# Reshaping a nanobody against a Bacillaceae phosphohexomutase

Our target was a phosphohexomutase from Bacillaceae, possibly just one domain of the enzyme. The site lay mostly on the strands and loops near the start of its chain.

Target sequence: MYKWDVKGKAVFSFNEQYLLLSVIKGDGILVHSGEQYSLKKGTHLIIPVGLGEFEVDGDCELMVVSHP

Starting nanobody: DVQLVESGGGLVQPGGSLRLSCAASGRTFGPNNMGWFRQAPGKAREFVVAISSGGNTMDAVSLEGRFTISRDNAKNTVYLQINSLRPEDTAVYYCASSPRNGFGYLGQEDYYDYWGQGTLVTVSS

Co-folded model of the target and the binder:
């Protein structure tokens, strides 16, 4: 389990794992393939296996669980 | 190539604090992502905390936020602040560097191309 602290823009690429993301502080957006998803405290997302590259842009902290 | 030298290790009592330093030399430091790993006796090396070239951070939640990374690009140095030290934190601490982009990979050992020789932290029990 990881905690991510994002200030500004960060680009992610996870090809072998799915991720469970939970926004625990702050806000931002997740961008994938031109689609934007709001991130705010209490937002929960699943990043499926093989999604490829996505971007988080904001000032936020996320709790991250990867597939064991 | 990048050379990394860790310092600041030593003997500390439980509940104490310690700051480790990792000085980088050689090629340009500023664009590199930097990480701290540790290896306790008889165990596999494990991820502790990392900082991207852009200042974004990742840490292992199992370490309960007791480990904080920072960087000083003017000195080509990263720091690891360790608080509330426990006997289980006894390990050799390694600094690592990668010139590659990609924040999500900072927790993975094989993402890092350059490694220091380590500094020993001993927490008395």
């Amino acid at each position: 389990m990881y905690k991510w602290d994002v200030k500004g823009k960060a680009v992610f690429s996870f090809n072998e794992q799915y991720l469970l993301l939970s926004v625990i502080k702050g806000d931002g957006i997740l961008v994938h393939s031109g689609e934007q998803y709001s991130l705010k405290k209490g937002t929960h997302l699943i990043i499926p296996v093989g999604l490829g590259e996505f971007e988080v842009d904001g000032d936020c902290e996320l709790m991250v669980v990867s597939h064991p | 190539d990048v050379q990394l030298v860790e310092s600041g290790g030593g003997l500390v009592q439980p509940g104490g604090s310690l700051r480790l330093s990792c000085a980088a030399s050689g090629r340009t430091f500023g664009p590199n992502n930097m990480g701290w790993f540790r290896q306790a006796p008889g165990k596999a090396r494990e991820f502790v905390v990392a900082i991207s070239s852009g200042g974004n951070t990742m840490d292992a939640v199992s370490l309960e936020g007791r480990f904080t990374i920072s960087r000083d690009n003017a000195k080509n140095t990263v720091y690891l602040q360790i608080n509330s030290l426990r006997p289980e934190d006894t390990a050799v601490y390694y600094c690592a560097s990668s010139p590659r982009n990609g924040f999500g990979y900072l927790g993975q050992e094989d993402y890092y191309d350059y490694w220091g020789q380590g500094t020993l932290v001993t927490v008395s029990s």

Both chains were numbered sequentially, without an antibody numbering scheme. All structures and effects on binding came from computation, not from measurement. Each variant carried replacements in the nanobody and was compared with the template, the best design up to that point.

## 1. F103L

F103L, in CDR3, was predicted to improve binding, and this variant became the template. The starting nanobody had no reliable placement on the target. Now L103 lay against the target's W4, A10 and F12, and its backbone hydrogen-bonded to that of target V11. Leucine probably fitted this greasy patch more easily than a rigid ring did.

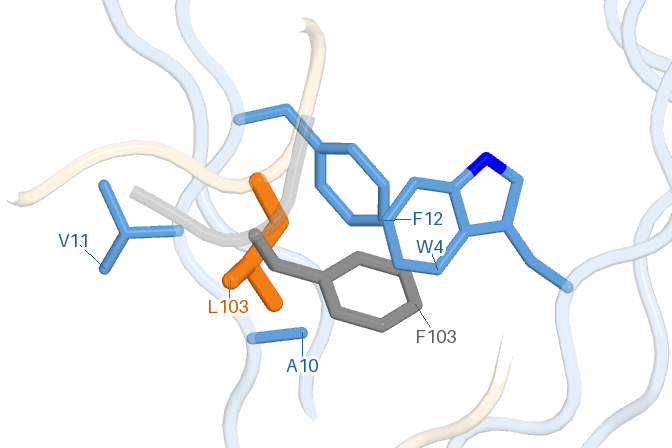
F103L is shown with target W4, A10, V11 and F12, the old side chain in gray, the new one in orange and target residues in blue. Here and below, any dashes link polar atoms that lie close in one sampled model; only those that persist from model to model count as bonds in the text.

## 2. L106R

With L106R, also in CDR3, predicted binding was reduced. L106 had rested on the target's W4, whereas the arginine variant could not be placed with confidence. A charge was presumably a poor substitute at this hydrophobic contact, and leucine stayed.

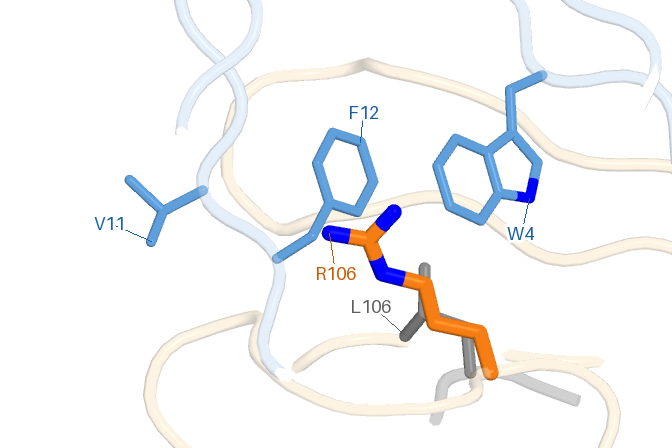
L106R is shown with target W4, V11 and F12.

## 3. L103V+G104D

The CDR3 pair L103V+G104D left predicted binding essentially unchanged. The shorter valine lost target A10 but kept W4, F12 and the backbone bond to V11. Where glycine had only grazed target F12, S13 and F14, aspartate pressed against them and hydrogen-bonded to S13 and F14. Gains and losses may have cancelled, and neither replacement was kept.

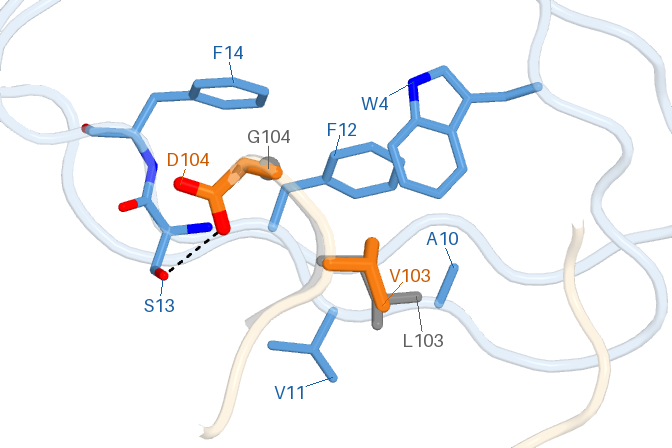
L103V+G104D is shown with target W4, A10 and V11 through F14.

## 4. G107E

G107E, further along CDR3, was predicted to improve binding greatly and joined the template. Glycine had hardly reached the target's Y2, but glutamate lay against it. Elsewhere, nanobody N56 met target W4, nanobody A60 met Y2, and L103 added a backbone bond to target S13. The longer side chain seemed to help seat the whole interface.

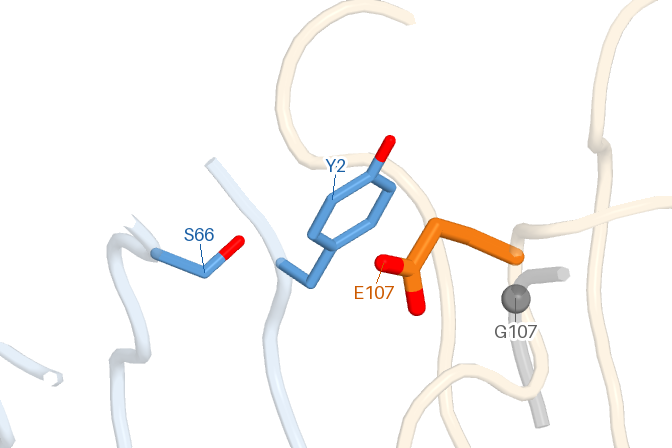
G107E is shown with target Y2 and S66.

## 5. Y105V

Predicted binding fell sharply with Y105V in CDR3, so tyrosine remained. It had leaned on the target's F14 and Q17 and hydrogen-bonded to the backbone of N15 and E16. Valine, probably too short to reach them, merely brushed target S13. L103 also lost its backbone bond to S13.

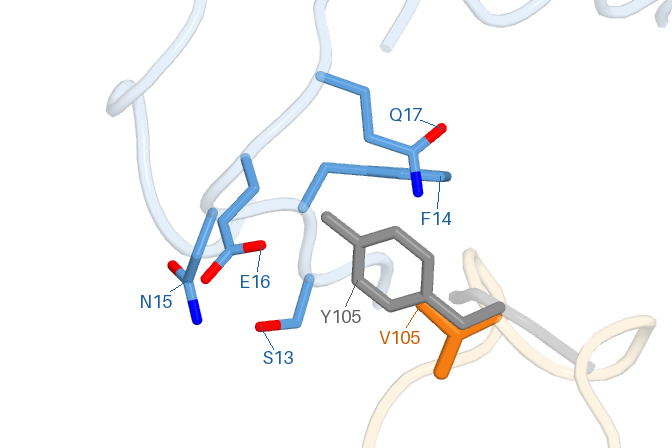
Y105V is shown with target S13 through Q17.

## 6. G102P

G102P, in CDR3, made no appreciable difference to predicted binding and was set aside. Proline nestled against the target's V11, F12, S13 and E53, where glycine had only skimmed V11 and S13. Losses elsewhere may have offset this: nanobody N56, L103 and Y105 parted from target W4, A10 and Q17, respectively.

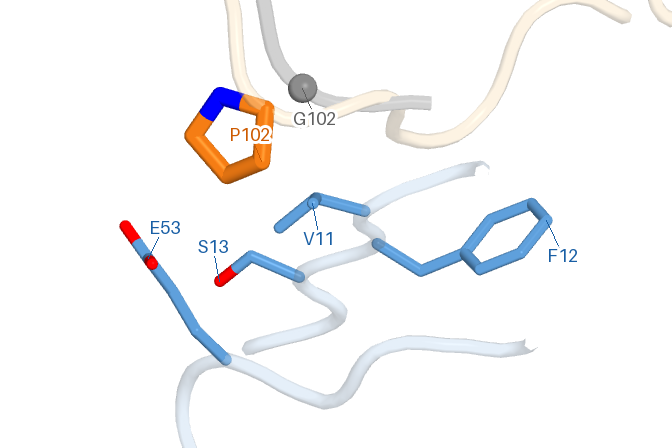
G102P is shown with target V11, F12, S13 and E53.

## 7. Y105R

Y105R was predicted to impair binding severely, and the template stood. Arginine found no stable contact in place of tyrosine's hold on the target loop from F14 to Q17. L103 lost its backbone bonds to target V11 and S13 as well, suggesting that the surrounding stretch of CDR3 had loosened.

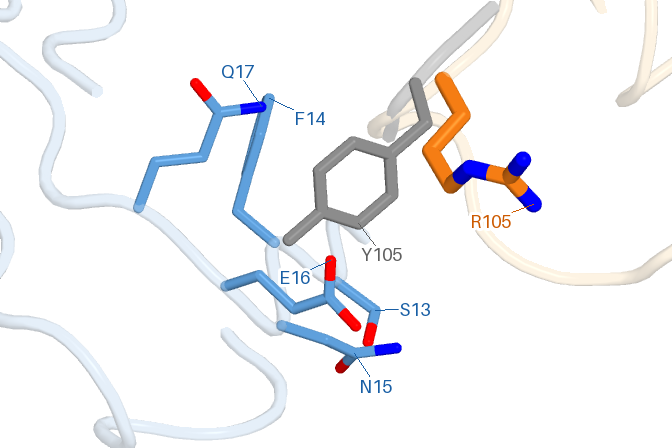
Y105R is shown with target S13 through Q17.

## 8. N56S

In CDR2, N56S left predicted binding about the same and was not adopted. Asparagine had touched the target's W4 and V6 and hydrogen-bonded to the backbone of K7 and K9. Serine kept only the K7 bond, so the other contacts apparently contributed little.

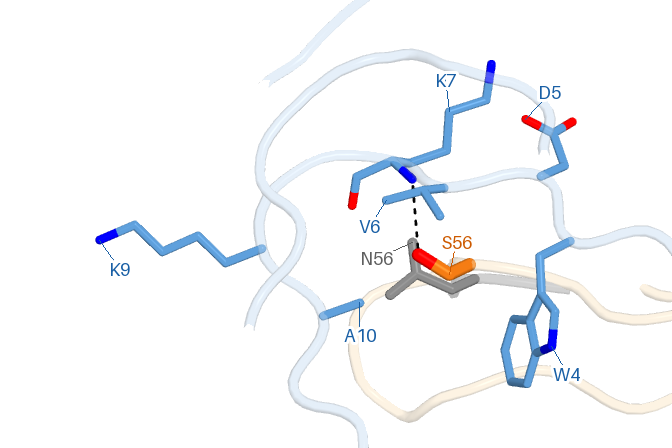
N56S is shown with target W4 through K7, K9 and A10.

## 9. L103M

L103M reduced predicted binding, so leucine was retained. Methionine held the target's A10 and F12 and the backbone bond to V11, but gave up packing with W4 and V11 and the bond to S13. Nanobody N56 and L106 also left target W4. A flexible, unbranched chain may have anchored the loop less firmly.

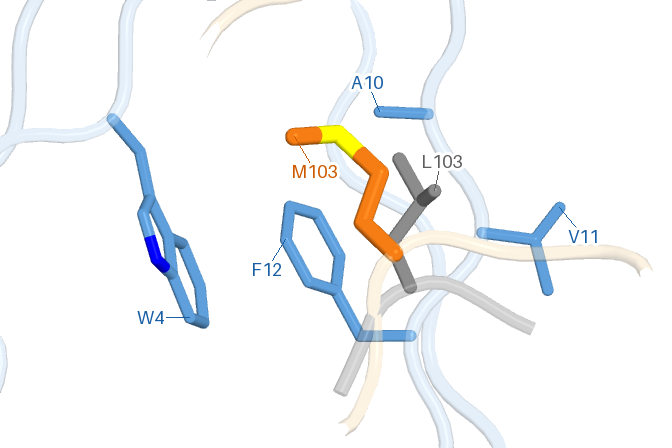
L103M is shown with target W4, A10, V11 and F12.

## 10. G104M+Q108T

Together, the CDR3 replacements G104M+Q108T were predicted to impair binding heavily, and both were dropped. Methionine made fuller contact with the target's S13 and F14 than glycine had, while threonine lost glutamine's faint touch on target Q17. L103 lost its bond to S13, and Y105 came off F14. Crowding at position 104 was plausible, but the two effects could not be separated.

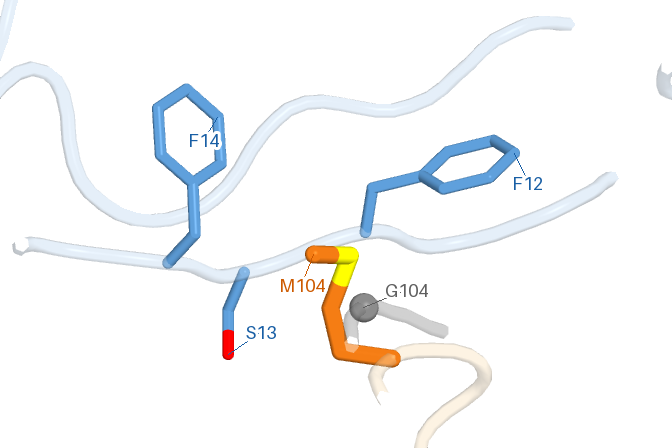
G104M is shown with target F12, S13 and F14.

## 11. N56S+M58F

Predicted binding was improved by N56S+M58F in CDR2, which gave us a new template. Serine again kept just the bond to the target's K7 backbone. Methionine had touched target Y2 and W4, whereas phenylalanine lay against W4 and F12. L103 meanwhile stopped packing with W4 and V11, and Y105 lost its bond to target E16. Since N56S alone had been neutral, the gain probably came from setting a ring among the target's aromatics.

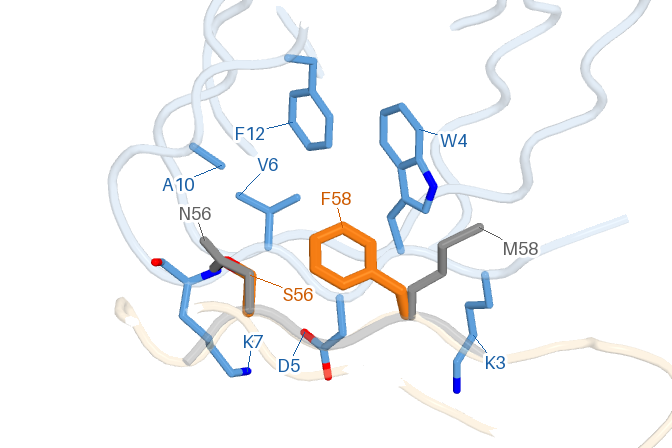
N56S+M58F is shown with target K3 through K7, A10 and F12.

## 12. L103D

L103D was predicted to impair binding and was not kept. Aspartate still touched the target's A10 and F12 and added a hydrogen bond to the V11 backbone, but the backbone pairing with S13 disappeared. Y105 switched its bond from target N15 to S13, and nanobody A60 left target Y2. Holding a charge against hydrophobic residues likely cost more than the new bonds repaid.

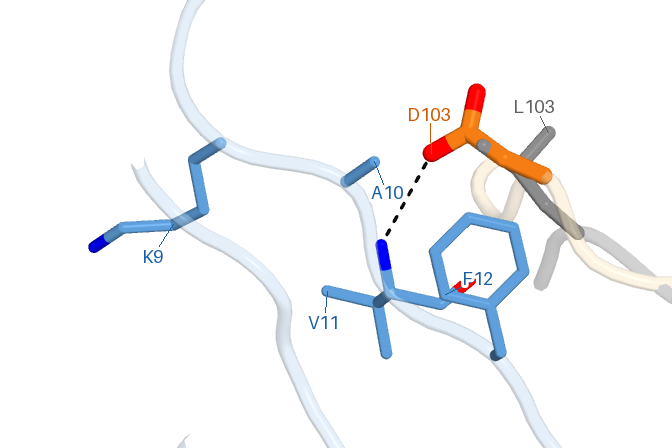
L103D is shown with target K9 through F12.

## 13. L103Y

A large drop in predicted binding followed L103Y, leaving the template as it was. Tyrosine preserved the contacts with target A10, F12 and the V11 backbone, but lost the bond to S13, and Y105 slipped off target F14. As with the original phenylalanine, a ring seemed too bulky here.

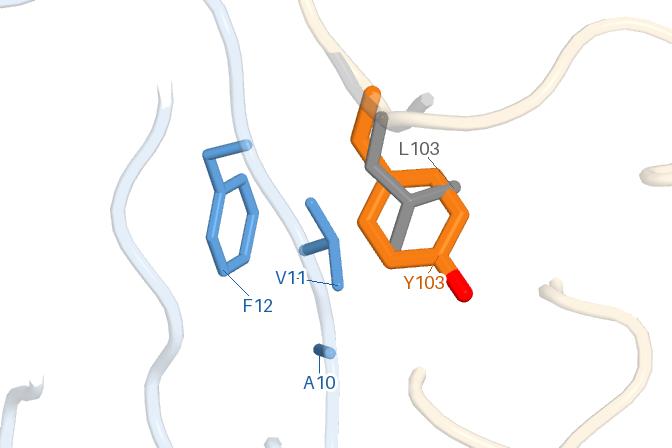
L103Y is shown with target A10, V11 and F12.

## 14. Y105E

With Y105E, predicted binding was effectively unchanged, and tyrosine stayed. Glutamate gave up the target's Q17 and the bond to N15 but still lay against F14. Unlike the earlier variants at this position, it kept that contact, which suggested that reaching F14 mattered more than being aromatic.

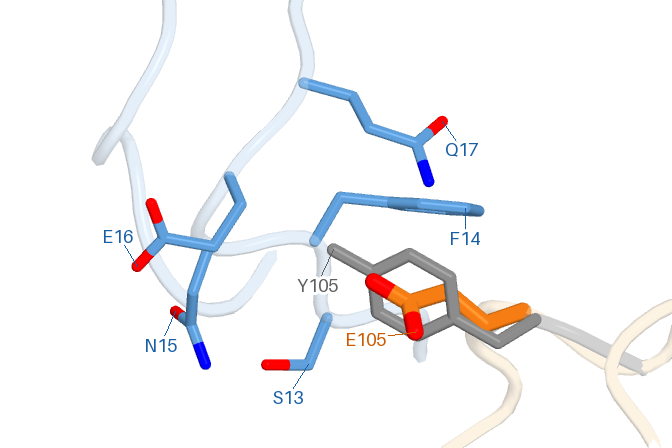
Y105E is shown with target S13 through Q17.

## 15. G102P

On the template containing S56 and F58, G102P was predicted to improve binding and was carried forward. Proline again met the target's V11, F12, S13 and E53, replacing glycine's glancing contact with V11. L103 lost target A10, but this time Y105 kept Q17 and regained its bond to E16. Proline's packing and stiffness may have paid off because less was lost around it.

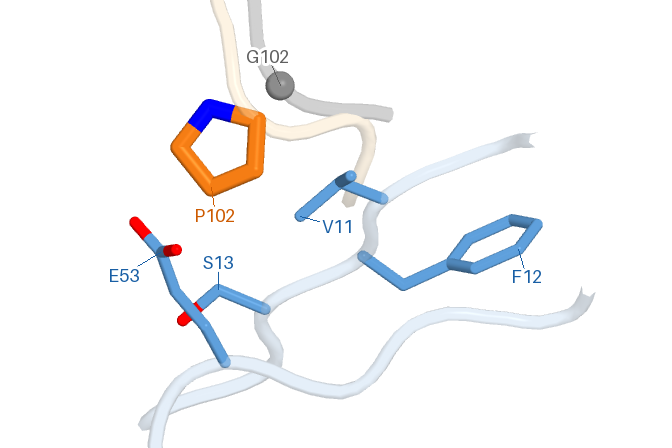
G102P is shown with target V11, F12, S13 and E53.

## 16. Y105R

Revisited on this template, Y105R improved predicted binding and was adopted. Arginine now lay along the target's F14 and Q17, though without tyrosine's bonds to N15 and E16. The contacts alone did not explain the gain. Perhaps P102 and F58, both absent in variant 7, held the nanobody where this long side chain could settle.

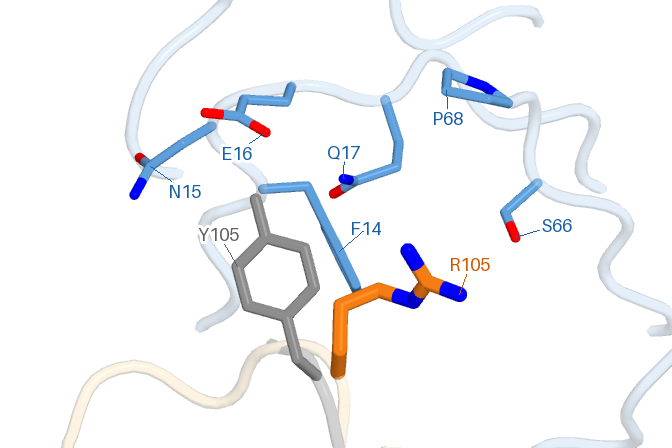
Y105R is shown with target F14 through Q17, S66 and P68.

## 17. P102G

The reversal P102G was predicted to impair binding, so proline remained. Glycine surrendered the target's F12, S13 and E53 and scarcely reached V11. L103 recovered target A10, but that apparently did not compensate, which supported proline's value in this setting.

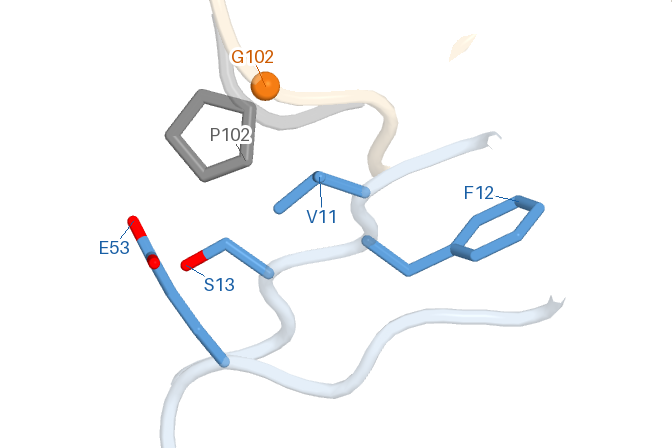
P102G is shown with target V11, F12, S13 and E53.

## 18. F58N+R105S

Predicted binding was greatly reduced by F58N+R105S, and neither replacement was retained. Asparagine kept the target's W4 but lost F12, while serine lost Q17 and only grazed F14. Nanobody V61 gained a contact with target K3. Both smaller, polar side chains gave up aromatic contact, so either or both could have caused the drop.

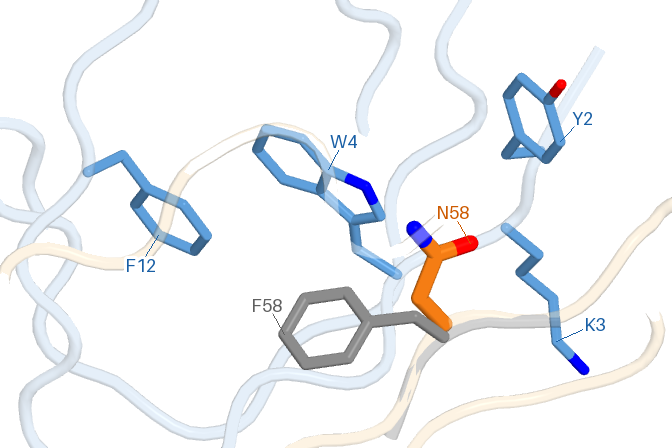
F58N is shown with target Y2, K3, W4 and F12.

## What the target wanted

The best design was variant 16, carrying N56S+M58F+G102P+F103L+Y105R+G107E. Its predicted binding was far better than that of the starting nanobody, and its interface was modelled with confidence.

Final nanobody: DVQLVESGGGLVQPGGSLRLSCAASGRTFGPNNMGWFRQAPGKAREFVVAISSGGSTFDAVSLEGRFTISRDNAKNTVYLQINSLRPEDTAVYYCASSPRNPLGRLEQEDYYDYWGQGTLVTVSS

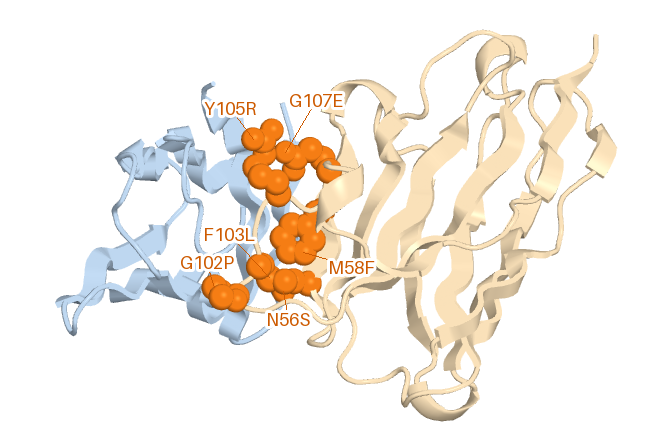
The whole final complex is shown with the target in pale blue, the nanobody in pale orange and the side chains that differ from the start as orange spheres.

The predictions favored backbone pairing reinforced by packing on the target's aromatics. Nanobody T57, D59 and V61 paired with the backbone of target D5, K3 and M1, and L103 with that of V11 and S13. Nanobody S56 bonded to the target's K7 backbone, a job asparagine also did.

Among side chains, they favored an aromatic ring at nanobody position 58, against target W4 and F12, and leucine at 103, against F12. Position 106 preferred leucine to arginine. Glutamate at 107 joined framework residues F47, A60 and V61 around target Y2. Position 105 needed enough reach to lie on target F14, although arginine there and proline at 102 helped only once other replacements were in place.

The predictions argued against rings, methionine or aspartate at 103, short side chains at 105, and changes that broke the backbone pairing with target S13. They also cautioned against judging a replacement apart from its template.